# Reworking a nanobody against a Pantoea DUF4222 protein

The starting design was a 116-residue nanobody modelled against a DUF4222 domain-containing protein from Pantoea.

Target: MITVTECQFLDNGERRIYTLTDSSTVVECPRFPGRTRFRFYDSRNRAIYDRSSCTAMKKGVEQFKKMRGIRS

Starting nanobody: QVQLVESGGGLVRTGGSLRLSCAASGSIVHLDEVKWYRQAPGLQREWIATILGTGYTKYASSVEGRFTGSRENEETVYLYLNNLEPEDTAVYYCEVFIPRRAETYWGQGTQVTVSS

Predicted complex (target, then binder):
């Protein structure tokens, strides 16, 4: 299971950067609509659009947010 | 090092059109989150557009309907400026966000001048 190793809040929480165990990154922008709220990048900073990979990464981020009490 | 180059500015008459580009060079940079700003003489920098690799776009009300952003490829984004007015005269900048480093980069800007 891929999990979060580091979280950084920018722009007063409007941009949140999650680094994952495989060095991939998830960017969350809570004000962005729908599926644009979460964007996914591999360890070389290339955008990931593969649905299964994005779902796994998002699951890791949501689990981390629940465990740490990070709100939407 | 990441280098961003804005281009496509110039002098145009009211009602004219220009196409600006934001291109990354140097290191491997895959443009995903690109924002456009402009700064008129004596004023503060103003956000005008956000263009995401997902296809999402958003515009400031002052330019909505006249400006359109599009992605050419992973390294180049365009901003089409239509129905230009003298009030659009400014230096136009692109801003690129690099998630892994939590860093933003700016180009040096491209001048747009709209004559009446």

Numbering runs sequentially along each chain, without an antibody scheme. In CDR1, Asp32 and Glu33 formed salt bridges with the target's Arg39, and Glu33 also reached its Arg15. In CDR2, Leu52 and Tyr56 lay against target Phe32, Pro33, Thr36 and Arg39. In CDR3, Phe97 and Pro99 covered strand residues Leu10, Arg15, Ile17, Val27 and Tyr41 of the target.

All structures and outcomes here were computed, and none was confirmed by experiment. Substitutions were made in the nanobody, and each variant was compared with the incumbent, the best design so far.

## Asparagine in place of Gly53

Asparagine in place of Gly53 outperformed the starting design in silico and became the incumbent. Glycine had only grazed target Tyr49, whereas the new CDR2 amide hydrogen-bonded to target Tyr41. Binder Thr54 also gained a hydrogen bond to target Thr36. These additions apparently outweighed losses that included Glu33's salt bridge to target Arg39.

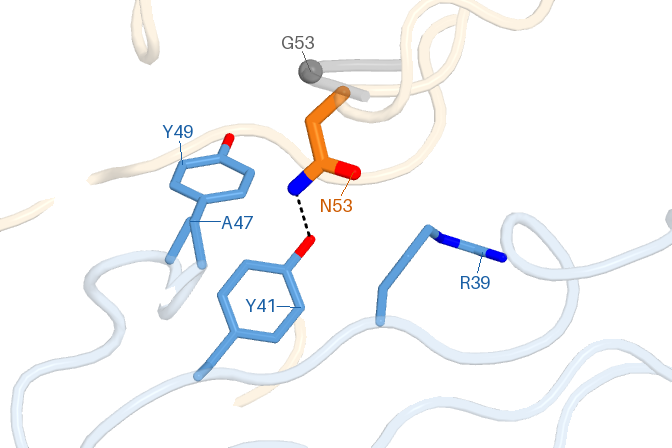
Asparagine (orange) in place of Gly53 (gray), with target Arg39, Tyr41 and Tyr49 in blue. Each close-up shows one of several predicted models, with close polar atoms joined by dashes; the description keeps to bonds found in a majority of the models.

## Glutamate in place of Asp32, tyrosine in place of Arg100

With glutamate in place of Asp32 and tyrosine in place of Arg100, computed binding fell sharply, and no reliable pose emerged. Asp32 had paired with target Arg39 and hydrogen-bonded to Tyr41, while Arg100, in CDR3, had engaged target Ser43 and Asn45. The longer acid may have fitted poorly, but either substitution could have been responsible.

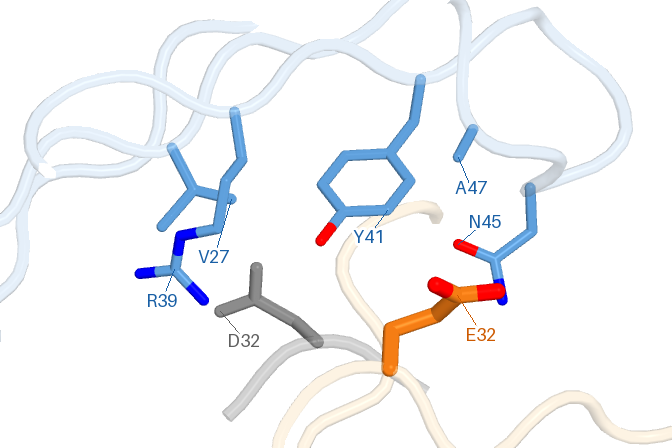
Glutamate in place of Asp32, near target Arg39 and Tyr41.

## Aspartate in place of Glu33

Aspartate in place of Glu33 lowered predicted affinity. The shorter acid kept the salt bridge to target Arg15 but no longer lay against target Phe32, and several CDR2 contacts disappeared. Glutamate's extra methylene seemed to matter alongside its charge.

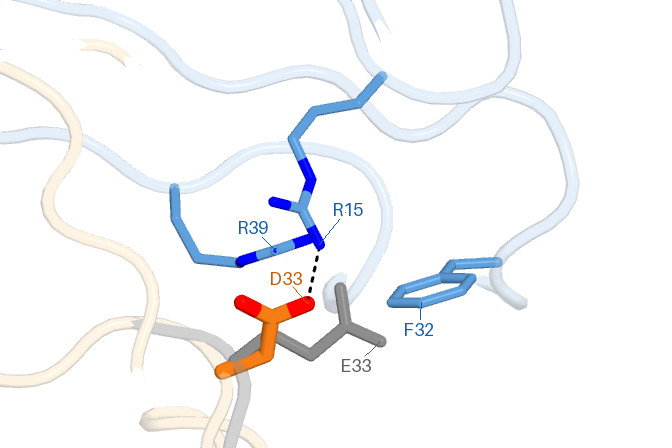
Aspartate in place of Glu33, with target Arg15, Phe32 and Arg39.

## Serine in place of His30

Serine in place of His30 brought a predicted gain and was carried forward. Histidine had rested on target Arg46 and hydrogen-bonded to the Ala47 backbone. Serine instead nestled against target Tyr41 and Asn45, bonding to the latter's backbone. Framework Glu74 took over the contacts with target Arg46 and Ala47, suggesting that the smaller residue let this loop settle differently.

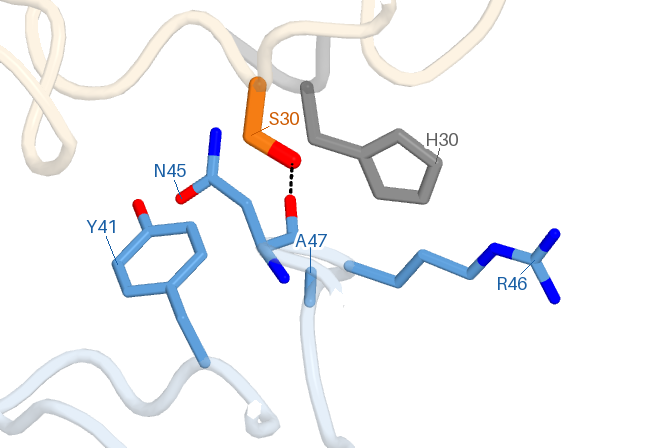
Serine in place of His30, beside target Tyr41, Asn45, Arg46 and Ala47.

## Tyrosine in place of Ser30, tryptophan in place of Tyr56

Tyrosine in place of Ser30, together with tryptophan in place of Tyr56, was far inferior by the score. Tyr30 reached target Arg46 but gave up serine's contact with Tyr41 and its bond to the Asn45 backbone. Trp56 touched the same target residues as before: Phe32, Pro33 and Thr36. That made position 30 the likelier cause, without isolating it.

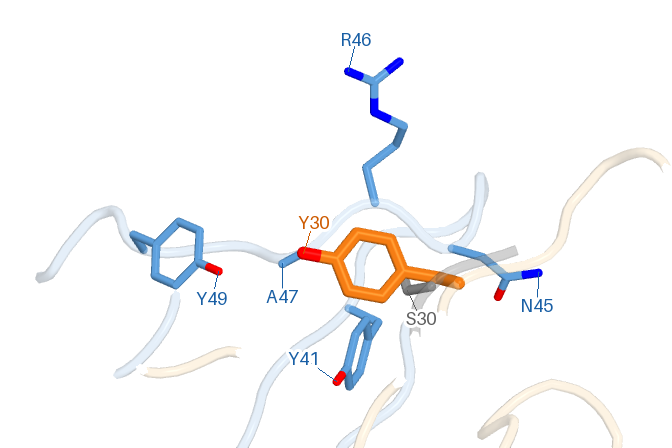
Tyrosine in place of Ser30, near target Tyr41, Asn45 and Arg46.

## Tryptophan in place of Phe97

Tryptophan in place of Phe97 underperformed in silico. The larger ring still met target Arg15, Ile17 and Val27 but lost Leu10. This largely hydrophobic patch apparently suited phenylalanine's shape better.

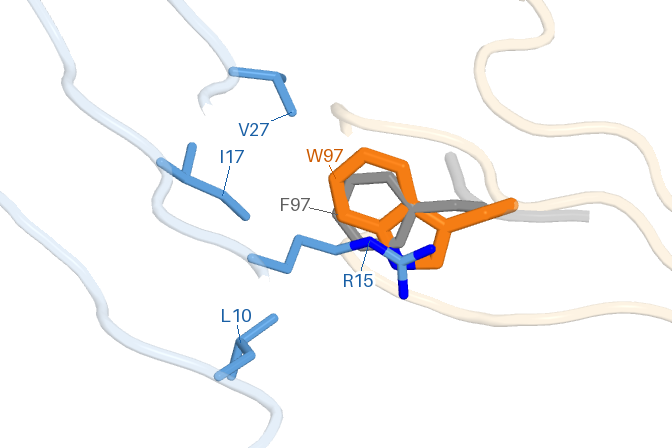
Tryptophan in place of Phe97, among target Leu10, Arg15, Ile17 and Val27.

## Glycine in place of Thr54, lysine in place of Glu103

Glycine in place of Thr54 and lysine in place of Glu103 left computed binding about level, so the incumbent stayed. Glycine gave up threonine's hydrogen bond to target Thr36 and its packing against Arg39. Position 103, in CDR3, made no lasting contact with either charge. Threonine's contacts looked dispensable, unless the lysine compensated.

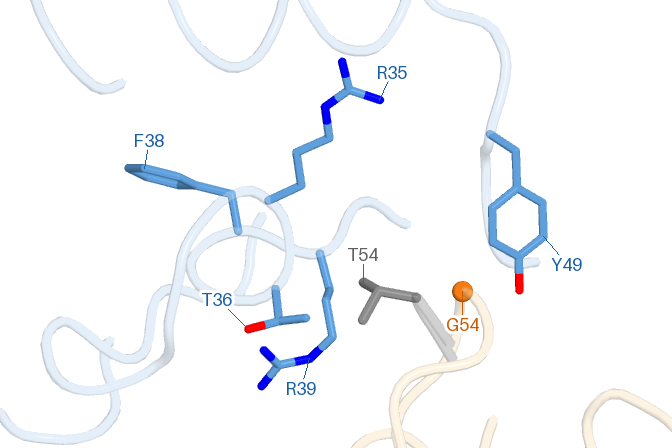
Glycine in place of Thr54, near target Thr36, Arg39 and Tyr49.

## Leucine in place of Val29, aspartate in place of Leu31

Leucine in place of Val29 plus aspartate in place of Leu31 caused a large predicted loss, with no dependable pose. The original residues had only brushed target Asn45 and Tyr41, so direct contacts explained little. These hydrophobic side chains may have supported CDR1's shape, which added bulk or charge could disturb.

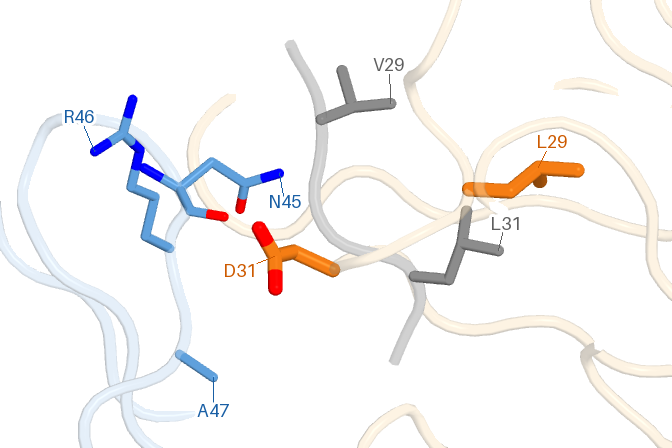
Leucine in place of Val29 and aspartate in place of Leu31, with target Asn45, Arg46 and Ala47.

## Tyrosine in place of Ser30, glycine in place of Thr54

Predicted affinity was much lower with tyrosine in place of Ser30 and glycine in place of Thr54. Tyr30 hydrogen-bonded to target Arg46 but again lacked serine's hold on Tyr41 and the Asn45 backbone. Gly54 again lost target Thr36. Since glycine had been tolerated earlier and both Tyr30 variants fared badly, the bulky ring was the probable cause.

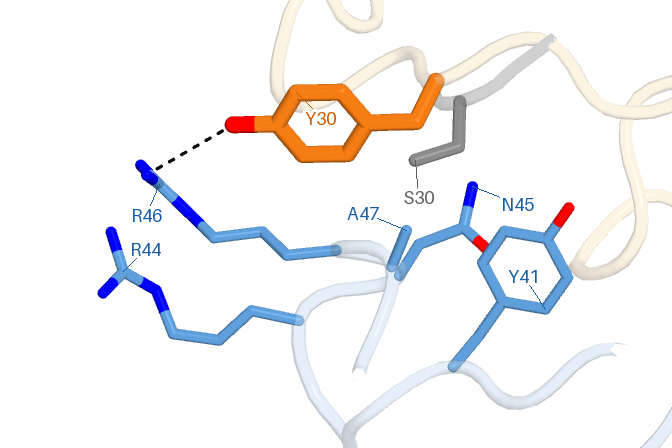
Tyrosine in place of Ser30, with target Tyr41, Arg44, Asn45 and Arg46.

## Isoleucine in place of Leu31, tyrosine in place of Arg101

Isoleucine in place of Leu31 with tyrosine in place of Arg101 was superior by the score, and both entered the incumbent. Position 31 still only skimmed target Tyr41, and position 101, in CDR3, had no persistent contact before or after. Binder Ile28 gained packing against target Arg46 while Ser30 lost some against Asn45, which hardly explained the result.

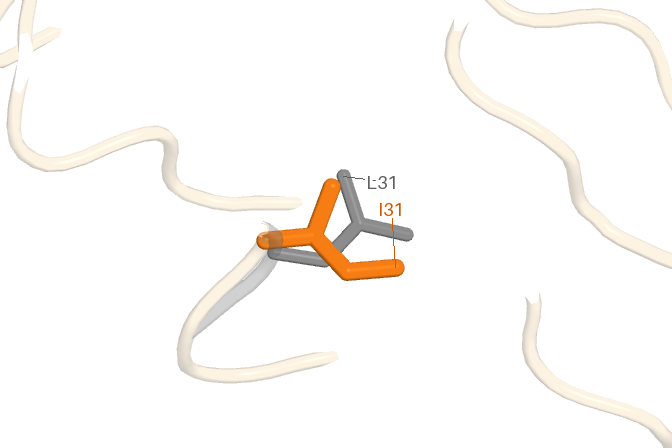
Isoleucine in place of Leu31, with no target residue close enough to draw.

## Glutamate in place of Tyr56

Computed binding went down steeply with glutamate in place of Tyr56. The acid formed a salt bridge with target Arg35 and kept Thr36, but abandoned target Phe32 and Pro33. An exposed ion pair was probably a poor trade for aromatic packing on those nonpolar rings.

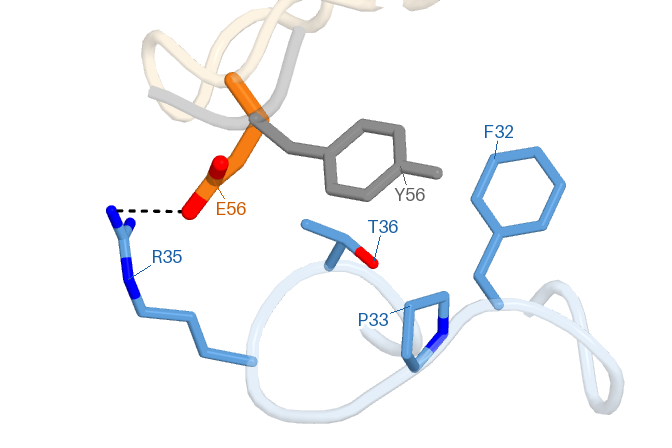
Glutamate in place of Tyr56, near target Phe32, Pro33, Arg35 and Thr36.

## Proline in place of Ile28

Proline in place of Ile28 made no appreciable difference in silico and was not kept. Isoleucine had leaned on target Arg44 and Arg46, while proline made no stable contact, so this CDR1 packing seemed to contribute little.

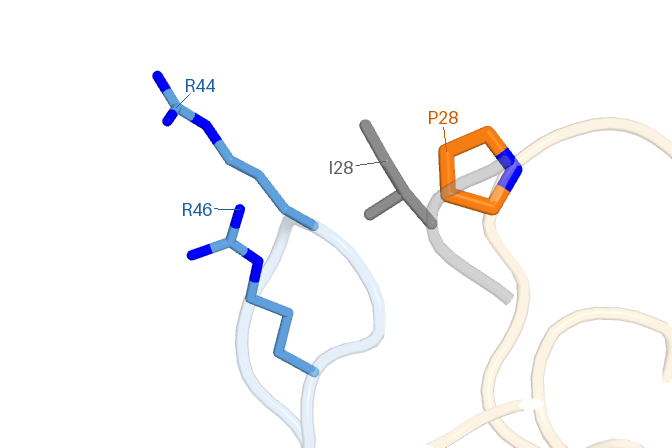
Proline in place of Ile28, with target Arg44 and Arg46.

## Leucine in place of Phe97

Leucine in place of Phe97 produced a large predicted loss. It retained target Val27 but lost Leu10, Arg15 and Ile17. A new salt bridge from binder Glu95 to target Arg15 did not make up for this. Leucine was presumably too small to span the patch.

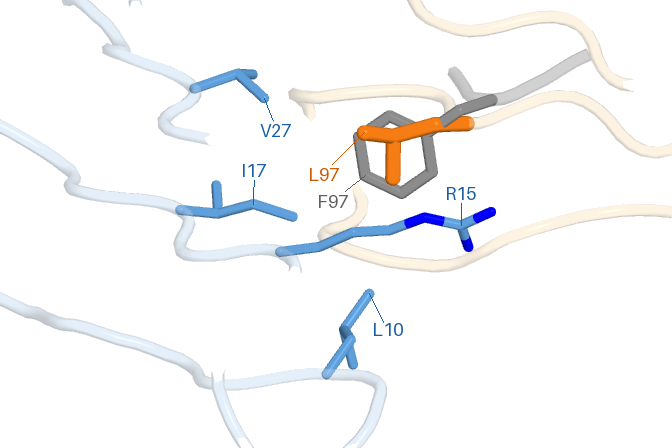
Leucine in place of Phe97, facing target Leu10, Arg15, Ile17 and Val27.

## Leucine in place of Pro99

Leucine in place of Pro99 underperformed badly in silico. It kept target Tyr41 but traded Val27 for Ile17 and Thr25, and several CDR1 contacts vanished, including Glu33's salt bridge to target Arg31. Proline's compact, rigid ring may have helped seat both loops.

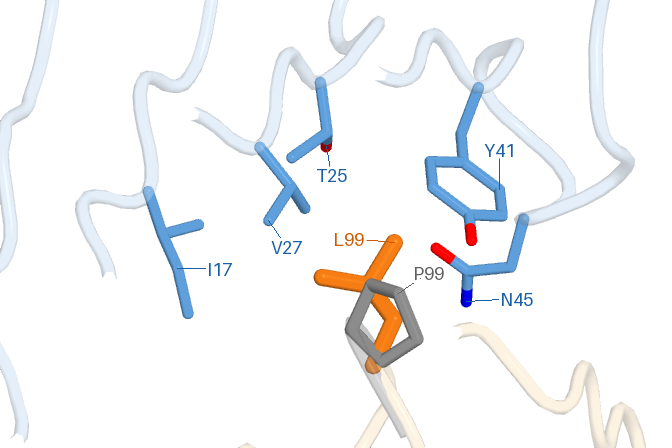
Leucine in place of Pro99, among target Ile17, Thr25, Val27 and Tyr41.

## Histidine in place of Thr54

Histidine in place of Thr54 gave lower predicted affinity. It rested on target Tyr49 instead of Thr36 and Arg39. Glycine had shed the same contacts in a variant that held level, so histidine's bulk was the more plausible problem.

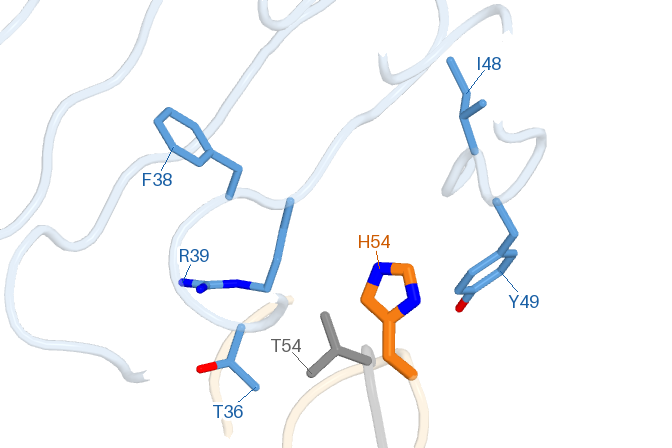
Histidine in place of Thr54, near target Thr36, Arg39 and Tyr49.

## Leucine in place of Ile31

Restoring leucine in place of Ile31 left computed binding essentially unchanged, and the incumbent stood. Both residues made only glancing contact with target Tyr41. This pointed to Tyr101 as the source of the earlier paired gain, perhaps through loop shape or through removing a positive charge near an arginine-rich target.

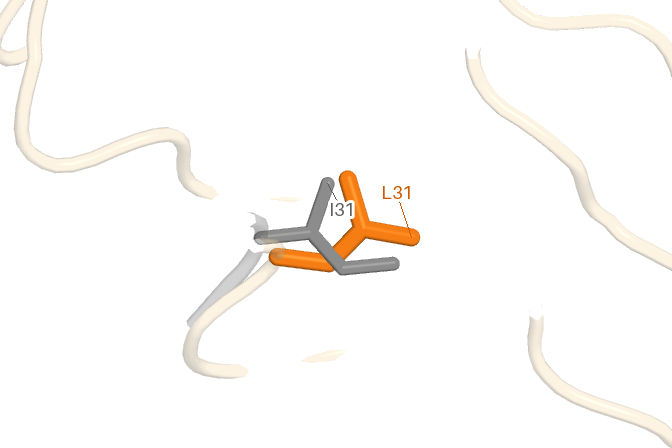
Leucine in place of Ile31, with no target residue near enough to show.

## What this target wants from a binder

The best design carried Ser30, Ile31, Asn53 and Tyr101. It far outperformed the start in silico, with a confidently predicted interface.

Final nanobody: QVQLVESGGGLVRTGGSLRLSCAASGSIVSIDEVKWYRQAPGLQREWIATILNTGYTKYASSVEGRFTGSRENEETVYLYLNNLEPEDTAVYYCEVFIPRYAETYWGQGTQVTVSS

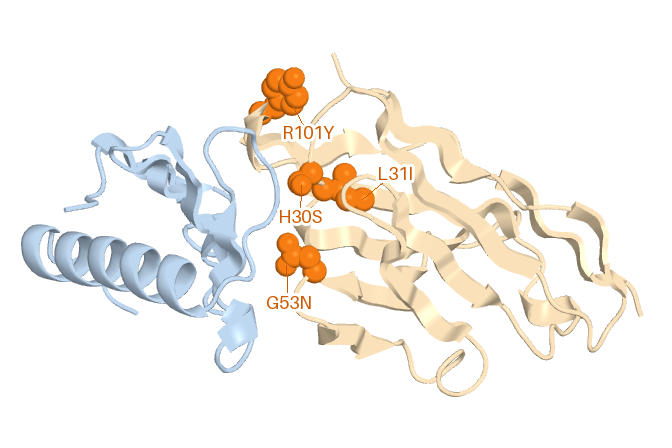
The final complex, with the target pale blue, the binder pale orange and side chains that differ from the start as orange spheres.

The predictions favored two aromatic anchors: Phe97 across target Leu10, Arg15, Ile17 and Val27, and Tyr56 on target Phe32, Pro33 and Thr36. Around target Tyr41, they favored compact Pro99, small polar Ser30 and hydrogen-bonding Asn53. Acids met the target's arginines, with Glu33 reaching Arg15 and Arg31, and Asp32 pairing with Arg39, though Asp32 was never changed alone. Tyr101 appeared to help indirectly.

The predictions argued against leucine or tryptophan at binder position 97, leucine at 99, glutamate at 56, a shorter acid at 33, and bulky rings at 30 or 54. Proline at 28 and either leucine or isoleucine at 31 were tolerated. New salt bridges did not rescue variants that gave up aromatic packing.